# Reading an interface: a four-helix minibinder on a nucleotidyltransferase domain

## The starting design and how it sits

The target is a bacterial nucleotidyltransferase domain-containing protein, and the sequence shown may be one domain of a longer chain. Proteins of this family typically transfer nucleotides onto other molecules.

Target sequence: MIRLKRLPANIEQKLPELSKKLEAHEKVSSFYIFGSLATGNLRPLSDLDFAILLSKGIPKENFFEIELNLRELIESTLKTEEFDLVVLNSAPPGFSYNVLKTGKLLFCKDREQLINFRERVVKYYLDFRYFRDQFTSAFLEGIGYCGRKDR

The binder is a 93-residue minibinder made of four helices.

Starting design: MKEIFLRILKESPEFQENLKITLSIRDNLGISEDELKEAVNSAADKMFEEYYKLYLEENPEDDGEYAKEVLREFFKYMAEYILKYFEEVDKNQ

Backbone model:
Amino acid sequence: MIRLKRLPANIEQKLPELSKKLEAHEKVSSFYIFGSLATGNLRPLSDLDFAILLSKGIPKENFFEIELNLRELIESTLKTEEFDLVVLNSAPPGFSYNVLKTGKLLFCKDREQLINFRERVVKYYLDFRYFRDQFTSAFLEGIGYCGRKDR
Amino acid sequence: MKEIFLRILKESPEFQENLKITLSIRDNLGISEDELKEAVNSAADKMFEEYYKLYLEENPEDDGEYAKEVLREFFKYMAEYILKYFEEVDKNQ
Repeated sequence: MIRLKRLPANIEQKLPELSKKLEAHEKVSSFYIFGSLATGNLRPLSDLDFAILLSKGIPKENFFEIELNLRELIESTLKTEEFDLVVLNSAPPGFSYNVLKTGKLLFCKDREQLINFRERVVKYYLDFRYFRDQFTSAFLEGIGYCGRKDR
Repeated sequence: MKEIFLRILKESPEFQENLKITLSIRDNLGISEDELKEAVNSAADKMFEEYYKLYLEENPEDDGEYAKEVLREFFKYMAEYILKYFEEVDKNQ
């Protein structure tokens, strides 16, 4: 994203306040920062990147309304509209993995939900239906035995 | 992410059965420790290649960069898990 407006100078000082407000929000389960904000390399034209995991049981049709509410909360707290907010519940697996690996978790209200979410993101890349036969065949090849089964 | 990979491996019945099968093969064939390490790492590399190939076939519009990273790391930790499992089995004999 190309930003055309400067960020307010006190953004990093407001993060604790924003985090507390989001933690108090009943619909927010986990809160991440990522990108330049997470690495501490924030500049006036840097991206502000936020990601959240919504509480369990929220229907997908409600996500847009909740996201708008959360954007207003962030905007009013930080005094800027120059940020990105990602709802991890509906984000693409590749983007979610990037946030989970490189982002900084500021709070988590439901550890089991977060673990299950992270597990689902990783499992998206895995298919265990063939795991046993594939590994055994590859291992036997590695020790000099040829896998001869073709069923 | 390592913790998630290890949780997935520990909780997978298919992988846990493979640990037992691989151990049985090792014991029946008398494989040296160096041969075991090489075979496990080679199998992990082949599994990475097969899973990445399958992923790209099923997701033709994906450039595969995140998938490659996830799968490479997962199978690396899988190899480490297998080798550690064998060490623990040997210590308990």

The structures and the verdicts on binding are all computed; nothing here was measured.

In the model, the binder lies across a target surface rich in aromatic residues. Helix 1 runs along the target's R118, E119 and V122, with I4, F5 and I8 facing it. Helix 2 follows F131, R132, F135 and F139, and its E17 forms a salt bridge with R132. Helix 3 reaches from F139 back to Y125, placing A43 and M47 over F135 and Y51 beside D127. Helix 4 starts near Y97 and K101, where E69 and E73 meet the lysine's positive charge, and continues past F128 with F74 to F135 with I82.

Each trial edits the parent, meaning the best-ranked design so far. An edited design becomes the new parent only if it ranks higher.

## Helix 1 along R118, E119 and V122

Trial 1 makes the edit I4K in the starting design. It is predicted to be strongly deleterious, and the parent stays. In the parent, I4 lies near the start of helix 1 and rests against the target's R118, E119 and V122. With lysine, the model no longer places the binder with confidence, so no new contacts can be read. A likely reason is charge: lysine brings a positive group close to R118, and the nearby E119 does not seem to make up for it.

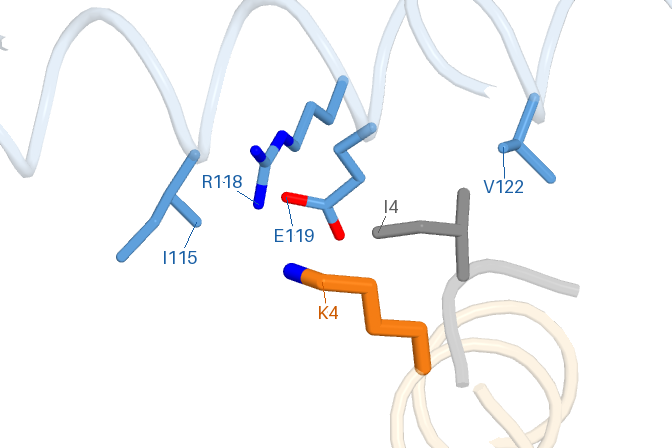
Close-up of I4K, with the old side chain gray, the new one orange and the target's I115, R118, E119 and V122 blue. Only one of the repeated predictions is pictured each time, with dashes for its possible hydrogen bonds; only those that persist from model to model count as bonds in the text.

Trial 2 makes the edit I8A, one helical turn further along. The calculation strongly disfavors it, and the parent is unchanged. I8 presses against the target's V122, K123 and F128, a mostly greasy patch. The variant has no reliable modelled placement, so what A8 would touch is unknown. Alanine is much smaller than isoleucine, and the lost hydrophobic bulk probably matters here.

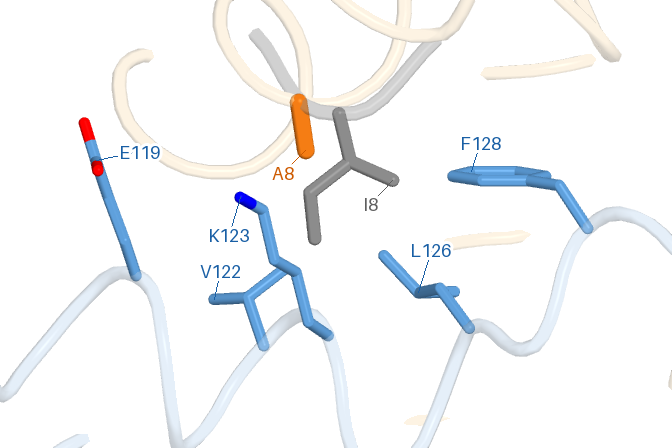
Close-up of I8A beside the target's E119, V122, K123, L126 and F128.

## Helices 2, 3 and 4 around the aromatic ridge

Trial 3 combines three edits: E50T and Y51R on helix 3, and E69Y on helix 4. Together they are expected to reduce affinity greatly, and they are not kept. In the parent, E50 makes only slight contact with the target's Q134. Y51 lies against L126 and D127 and hydrogen-bonds to the backbone of D127, while E69 touches Y97 and forms a salt bridge with K101. The variant's pose is too uncertain to show what replaces these contacts. One plausible cost is that E69Y removes the negative partner of K101, but the trial cannot divide the blame among its edits.

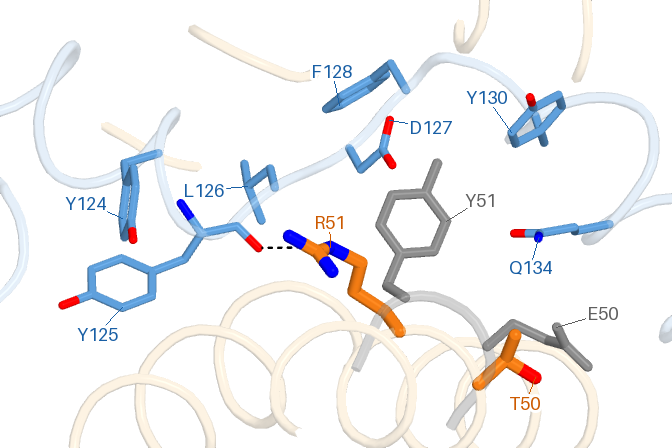
Close-up of Y51R and E50T near the target's Y124, Y125, L126, D127, F128, Y130 and Q134.

Trial 4 makes the edit N18S, in helix 2. It ranks higher than the parent and becomes the new parent. N18 packs against the target's F131 and F135 and hydrogen-bonds to the backbone of R132. S18 gives up that bond and only grazes F131, R132 and F135. Elsewhere, the binder's E14 now meets F128 and F74 meets F131. On contacts alone the gain is not obvious; perhaps the smaller side chain is simply easier to fit beside two aromatic rings.

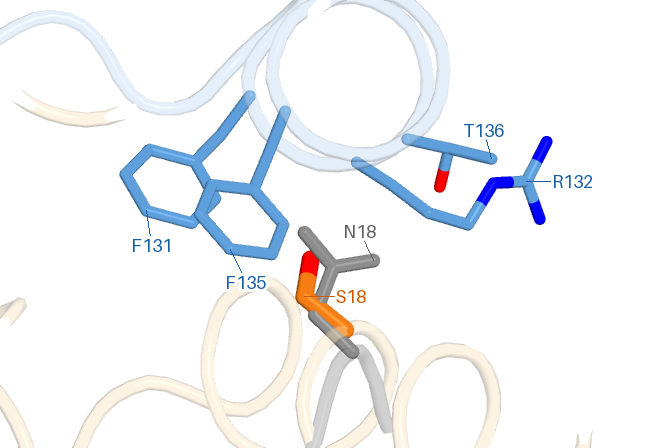
Close-up of N18S near the target's F131, R132, F135 and T136.

Trial 5 makes the edit I82L, toward the end of helix 4. The calculation rates it neutral, so S18 is retained in the parent and I82 stays. Both isoleucine and leucine pack against the target's F135. They are greasy side chains of the same size, which probably explains why the exchange matters so little.

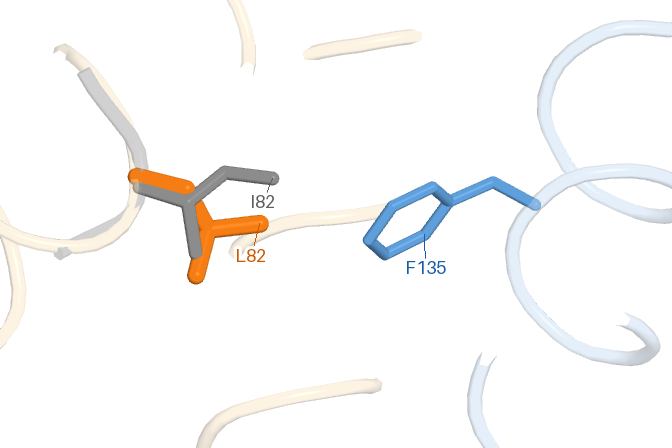
Close-up of I82L against the target's F135.

Trial 6 combines M47Y and Y55E on helix 3 with A67L on helix 4. The modelled interaction gets much weaker, and the parent is kept. M47 sits against the target's F131, Q134 and F135, while Y55 and A67 both rest on Y125. No trustworthy pose emerges for the variant, so its contacts stay unknown. Y55E may contribute by putting a charge where an aromatic ring had met Y125, though the three edits are not separated.

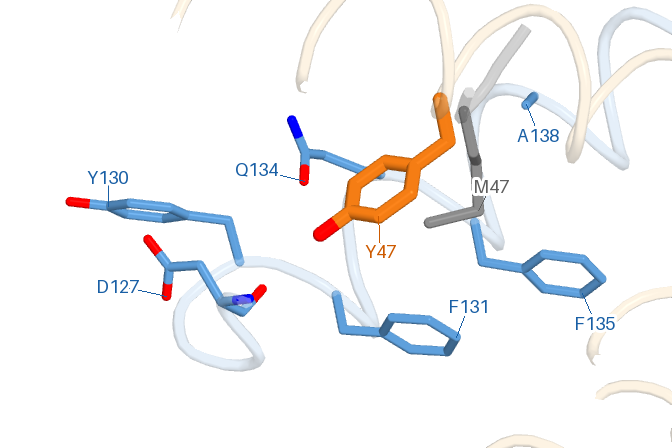
Close-up of M47Y, laid onto the earlier design's pose, with the target's D127, Y130, F131, Q134, F135 and A138.

## The F135 to F139 stretch and its flanks

Trial 7 combines A39R and A43S on helix 3 with L71M on helix 4. The set is predicted to be deleterious, and none of it is carried forward. A39 packs against the target's F139 and G142, whereas R39 rests on I143. A43 touches F135, A138 and F139; S43 keeps only F139, adding a hydrogen bond to its backbone. Residue 71 makes the same light contact with Y125 and L126 either way. The polar serine's smaller share of this greasy patch may be part of the cost, but A39R could matter as much.

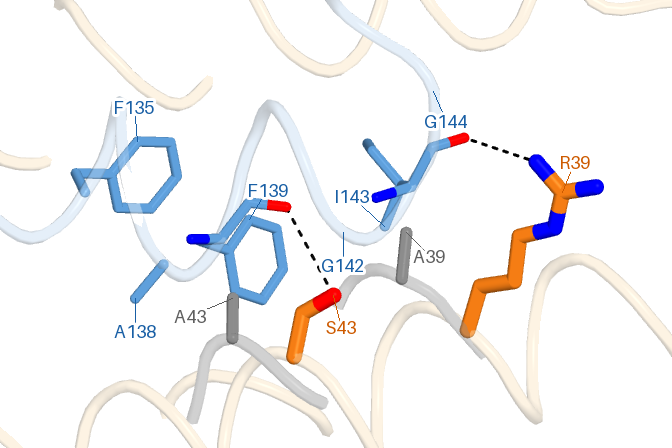
Close-up of A43S and A39R near the target's F135, A138, F139, G142, I143 and G144.

Trial 8 combines E3G on helix 1 with S18R and L29M on helix 2. This variant ranks far lower, and the parent stands. E3 only brushes the target's R118, and G3 has no steady contact. R18 gains a great deal on paper: it packs against F131, R132 and F135 and hydrogen-bonds to T136 and to the backbone of R132. M29 keeps Y145 and adds I143. Meanwhile R7 loses its packing on E119, and E17 and I21 lose theirs on R132. Placing the positive R18 beside the positive R132 may be unfavorable, but the contacts do not settle the matter, and the edits came together.

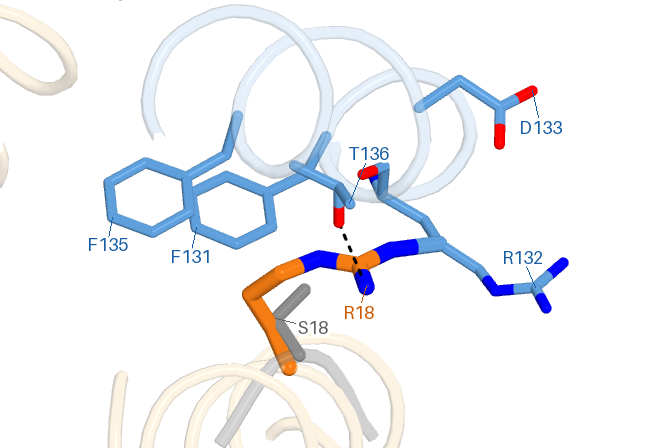
Close-up of S18R near the target's F131, R132, D133, F135 and T136.

Trial 9 makes the edit M47Q, in helix 3. It is predicted to be strongly deleterious, so M47 remains in the parent. The methionine packs against the target's F131, Q134 and F135. Q47 still touches both phenylalanines and hydrogen-bonds to the backbone of F131, but it loses Q134. Two neighbors also lose contacts: Y51 its hydrogen bond to Q134, and F74 its packing on F131. The likely problem is polarity, since an amide suits an aromatic pocket less well than a greasy side chain does.

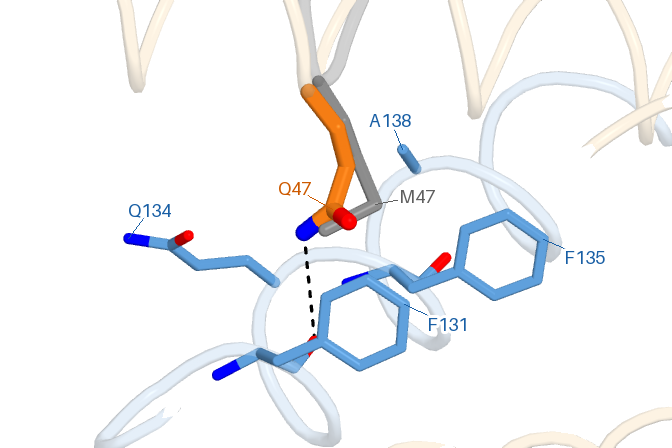
Close-up of M47Q among the target's F131, Q134, F135 and A138.

Trial 10 combines A43V and K46R on helix 3 with E69D on helix 4. The calculation favors the trio, which becomes the new parent. V43 covers the same target residues as A43: F135, A138 and F139. K46 rests on A138 and pairs with E141; R46 keeps the salt bridge and packs on E141 instead. D69 keeps its salt bridge with K101 and adds a hydrogen bond to Y97. Valine's extra greasy bulk may help between the phenylalanines, but this trial alone cannot assign the credit.

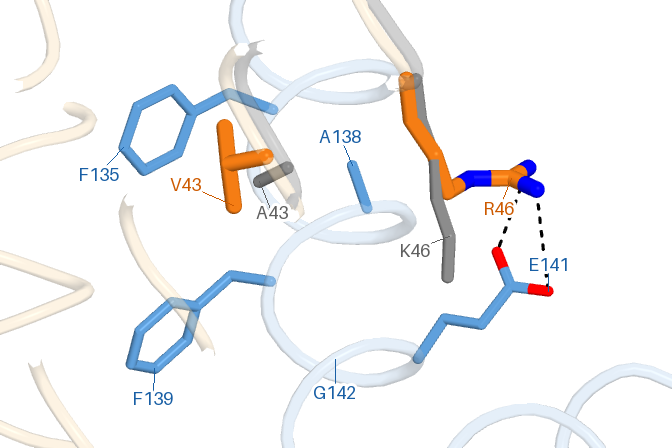
Close-up of A43V and K46R near the target's F135, A138, F139, E141 and G142.

## The loop aromatics and the charged rim

Trial 11 makes the edit F74W, in helix 4. It is expected to reduce affinity sharply, and the parent keeps F74. Both side chains pack against the target's L126 and F128, so the listed contacts do not explain the drop. Tryptophan is larger than phenylalanine, and crowding is a reasonable guess.

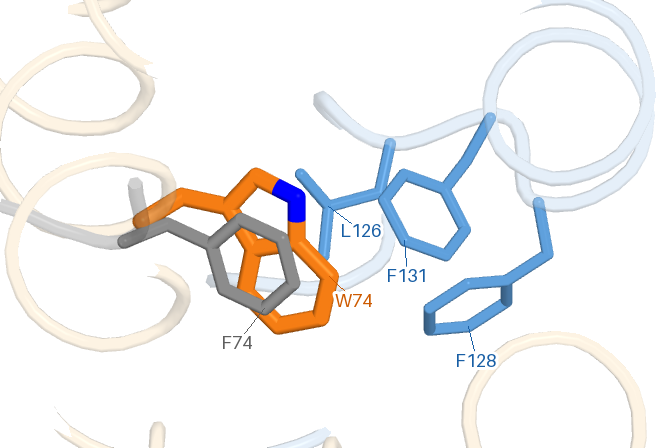
Close-up of F74W near the target's L126, F128 and F131.

Trial 12 makes the edit R46K, which restores the starting residue at this one position. The predicted effect is neutral, and R46 is retained. Arginine packs on the target's E141 and lysine on A138, but both form the salt bridge with E141. The shared positive charge is probably what counts. This also suggests that K46R did little by itself in the favored trio, leaving A43V and E69D, singly or together, as likelier sources of its gain.

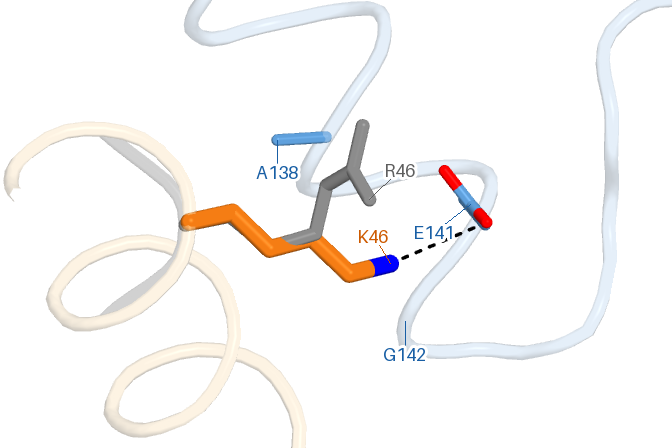
Close-up of R46K near the target's A138, E141 and G142.

Trial 13 makes the edit E11Y, in helix 1. It ranks level with the parent, which is left as it was. E11 sits near the target's E119, a pairing of like charges, while Y11 makes no steady contact. Relief from that repulsion might have been expected to help, but the model shows no clear benefit, perhaps because the tyrosine offers nothing in exchange.

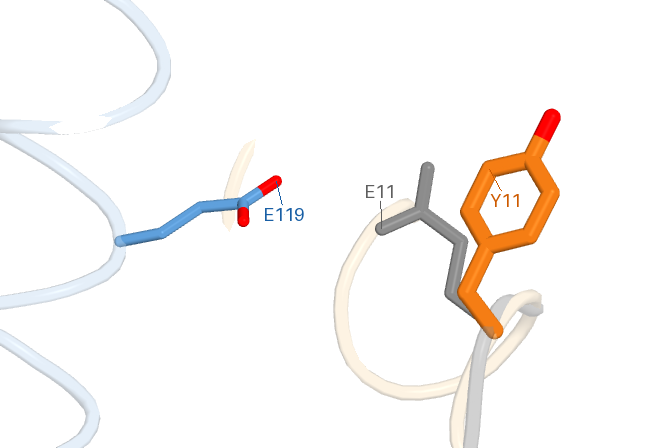
Close-up of E11Y near the target's E119.

Trial 14 makes the edit I4T, near the start of helix 1. It is predicted to be beneficial, and the design carrying T4 becomes the new parent. Both I4 and T4 pack against the target's R118 and E119, so the contact list barely changes there; elsewhere, R46 now also touches A138. Threonine is small and polar, which may suit a charged pair better than isoleucine does, and unlike lysine it brings no positive charge to R118.

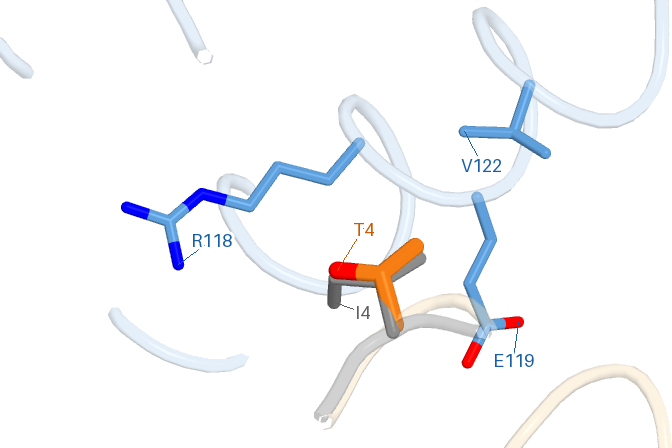
Close-up of I4T near the target's R118, E119 and V122.

Trial 15 makes the edit V40A, in helix 3. The modelled interaction becomes far weaker, and V40 stays in the parent. Valine only skims the target's F139, while A40 actually packs on it, so the local contact does not account for the result. The losses lie elsewhere: S12 leaves F128, and E17 loses both its packing and its salt bridge with R132. That missing charge pair may explain part of the drop, though why an edit at position 40 would disturb it is unclear.

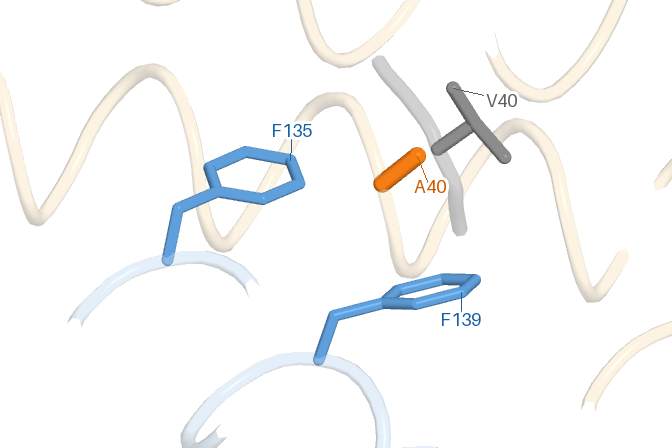
Close-up of V40A, with the old binder laid onto the new pose, near the target's F135 and F139.

Trial 16 makes the edit E14R, at the start of helix 2. The calculation disfavors it, and E14 is kept. Glutamate and arginine both pack against the target's F128 and F131, but S12 loses its contact with F128. Charge offers a tentative reason: this stretch of the target already carries R129 and R132, so another positive group is a poor match.

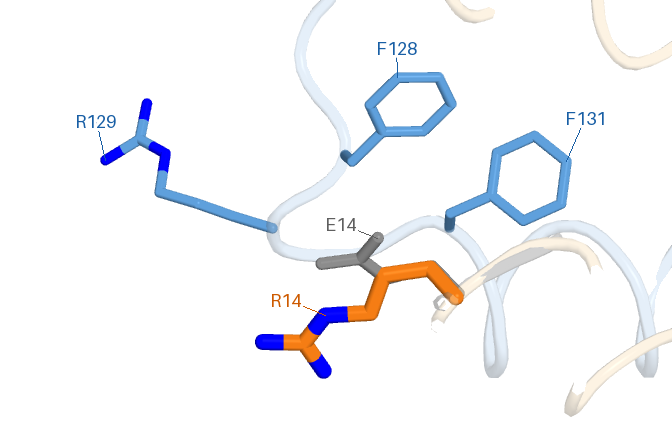
Close-up of E14R near the target's F128, R129 and F131.

The best design overall is therefore the parent that emerged from trial 14. It carries I4T, N18S, A43V, K46R and E69D, and is predicted to bind far better than the starting design.

Final design: MKETFLRILKESPEFQESLKITLSIRDNLGISEDELKEAVNSVADRMFEEYYKLYLEENPEDDGEYAKDVLREFFKYMAEYILKYFEEVDKNQ

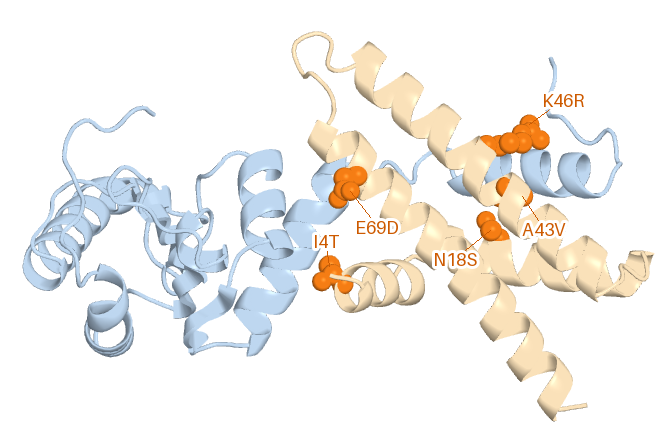
The whole final complex, with the target pale blue, the binder pale orange and the side chains that differ from the start shown as orange spheres.

## What this target wants from a binder

The predictions favor a greasy, well-fitted core against the target's aromatic residues. The clearest evidence comes from single edits: I8 should keep its bulk against V122 and F128, M47 should stay nonpolar between F131 and F135, and F74 should not grow into tryptophan beside L126 and F128. V40 also matters, although its contacts do not show why. At position 82, isoleucine and leucine serve equally well against F135.

Small side chains do well at two places. Serine is favored at position 18, beside F131 and F135, and threonine at position 4, beside R118 and E119, where lysine is strongly disfavored. Position 43 seems to prefer a compact greasy residue such as valine over serine, but both were tried only in company.

Around the rim, charge should complement the target. Position 46 needs a positive side chain for E141, and lysine or arginine will do. An acid at position 69 suits K101; aspartate belongs to a favored trio and tyrosine to a disfavored one, so this lesson is less certain. Position 14 is better negative than positive, and E17 is worth preserving for its pairing with R132. Position 11 looks tolerant.

What to avoid is polar groups in the aromatic core, oversized rings where the fit is already close, and positive charge near the target's arginines. A longer contact list is no guarantee either: some edits kept or gained contacts and still ranked lower.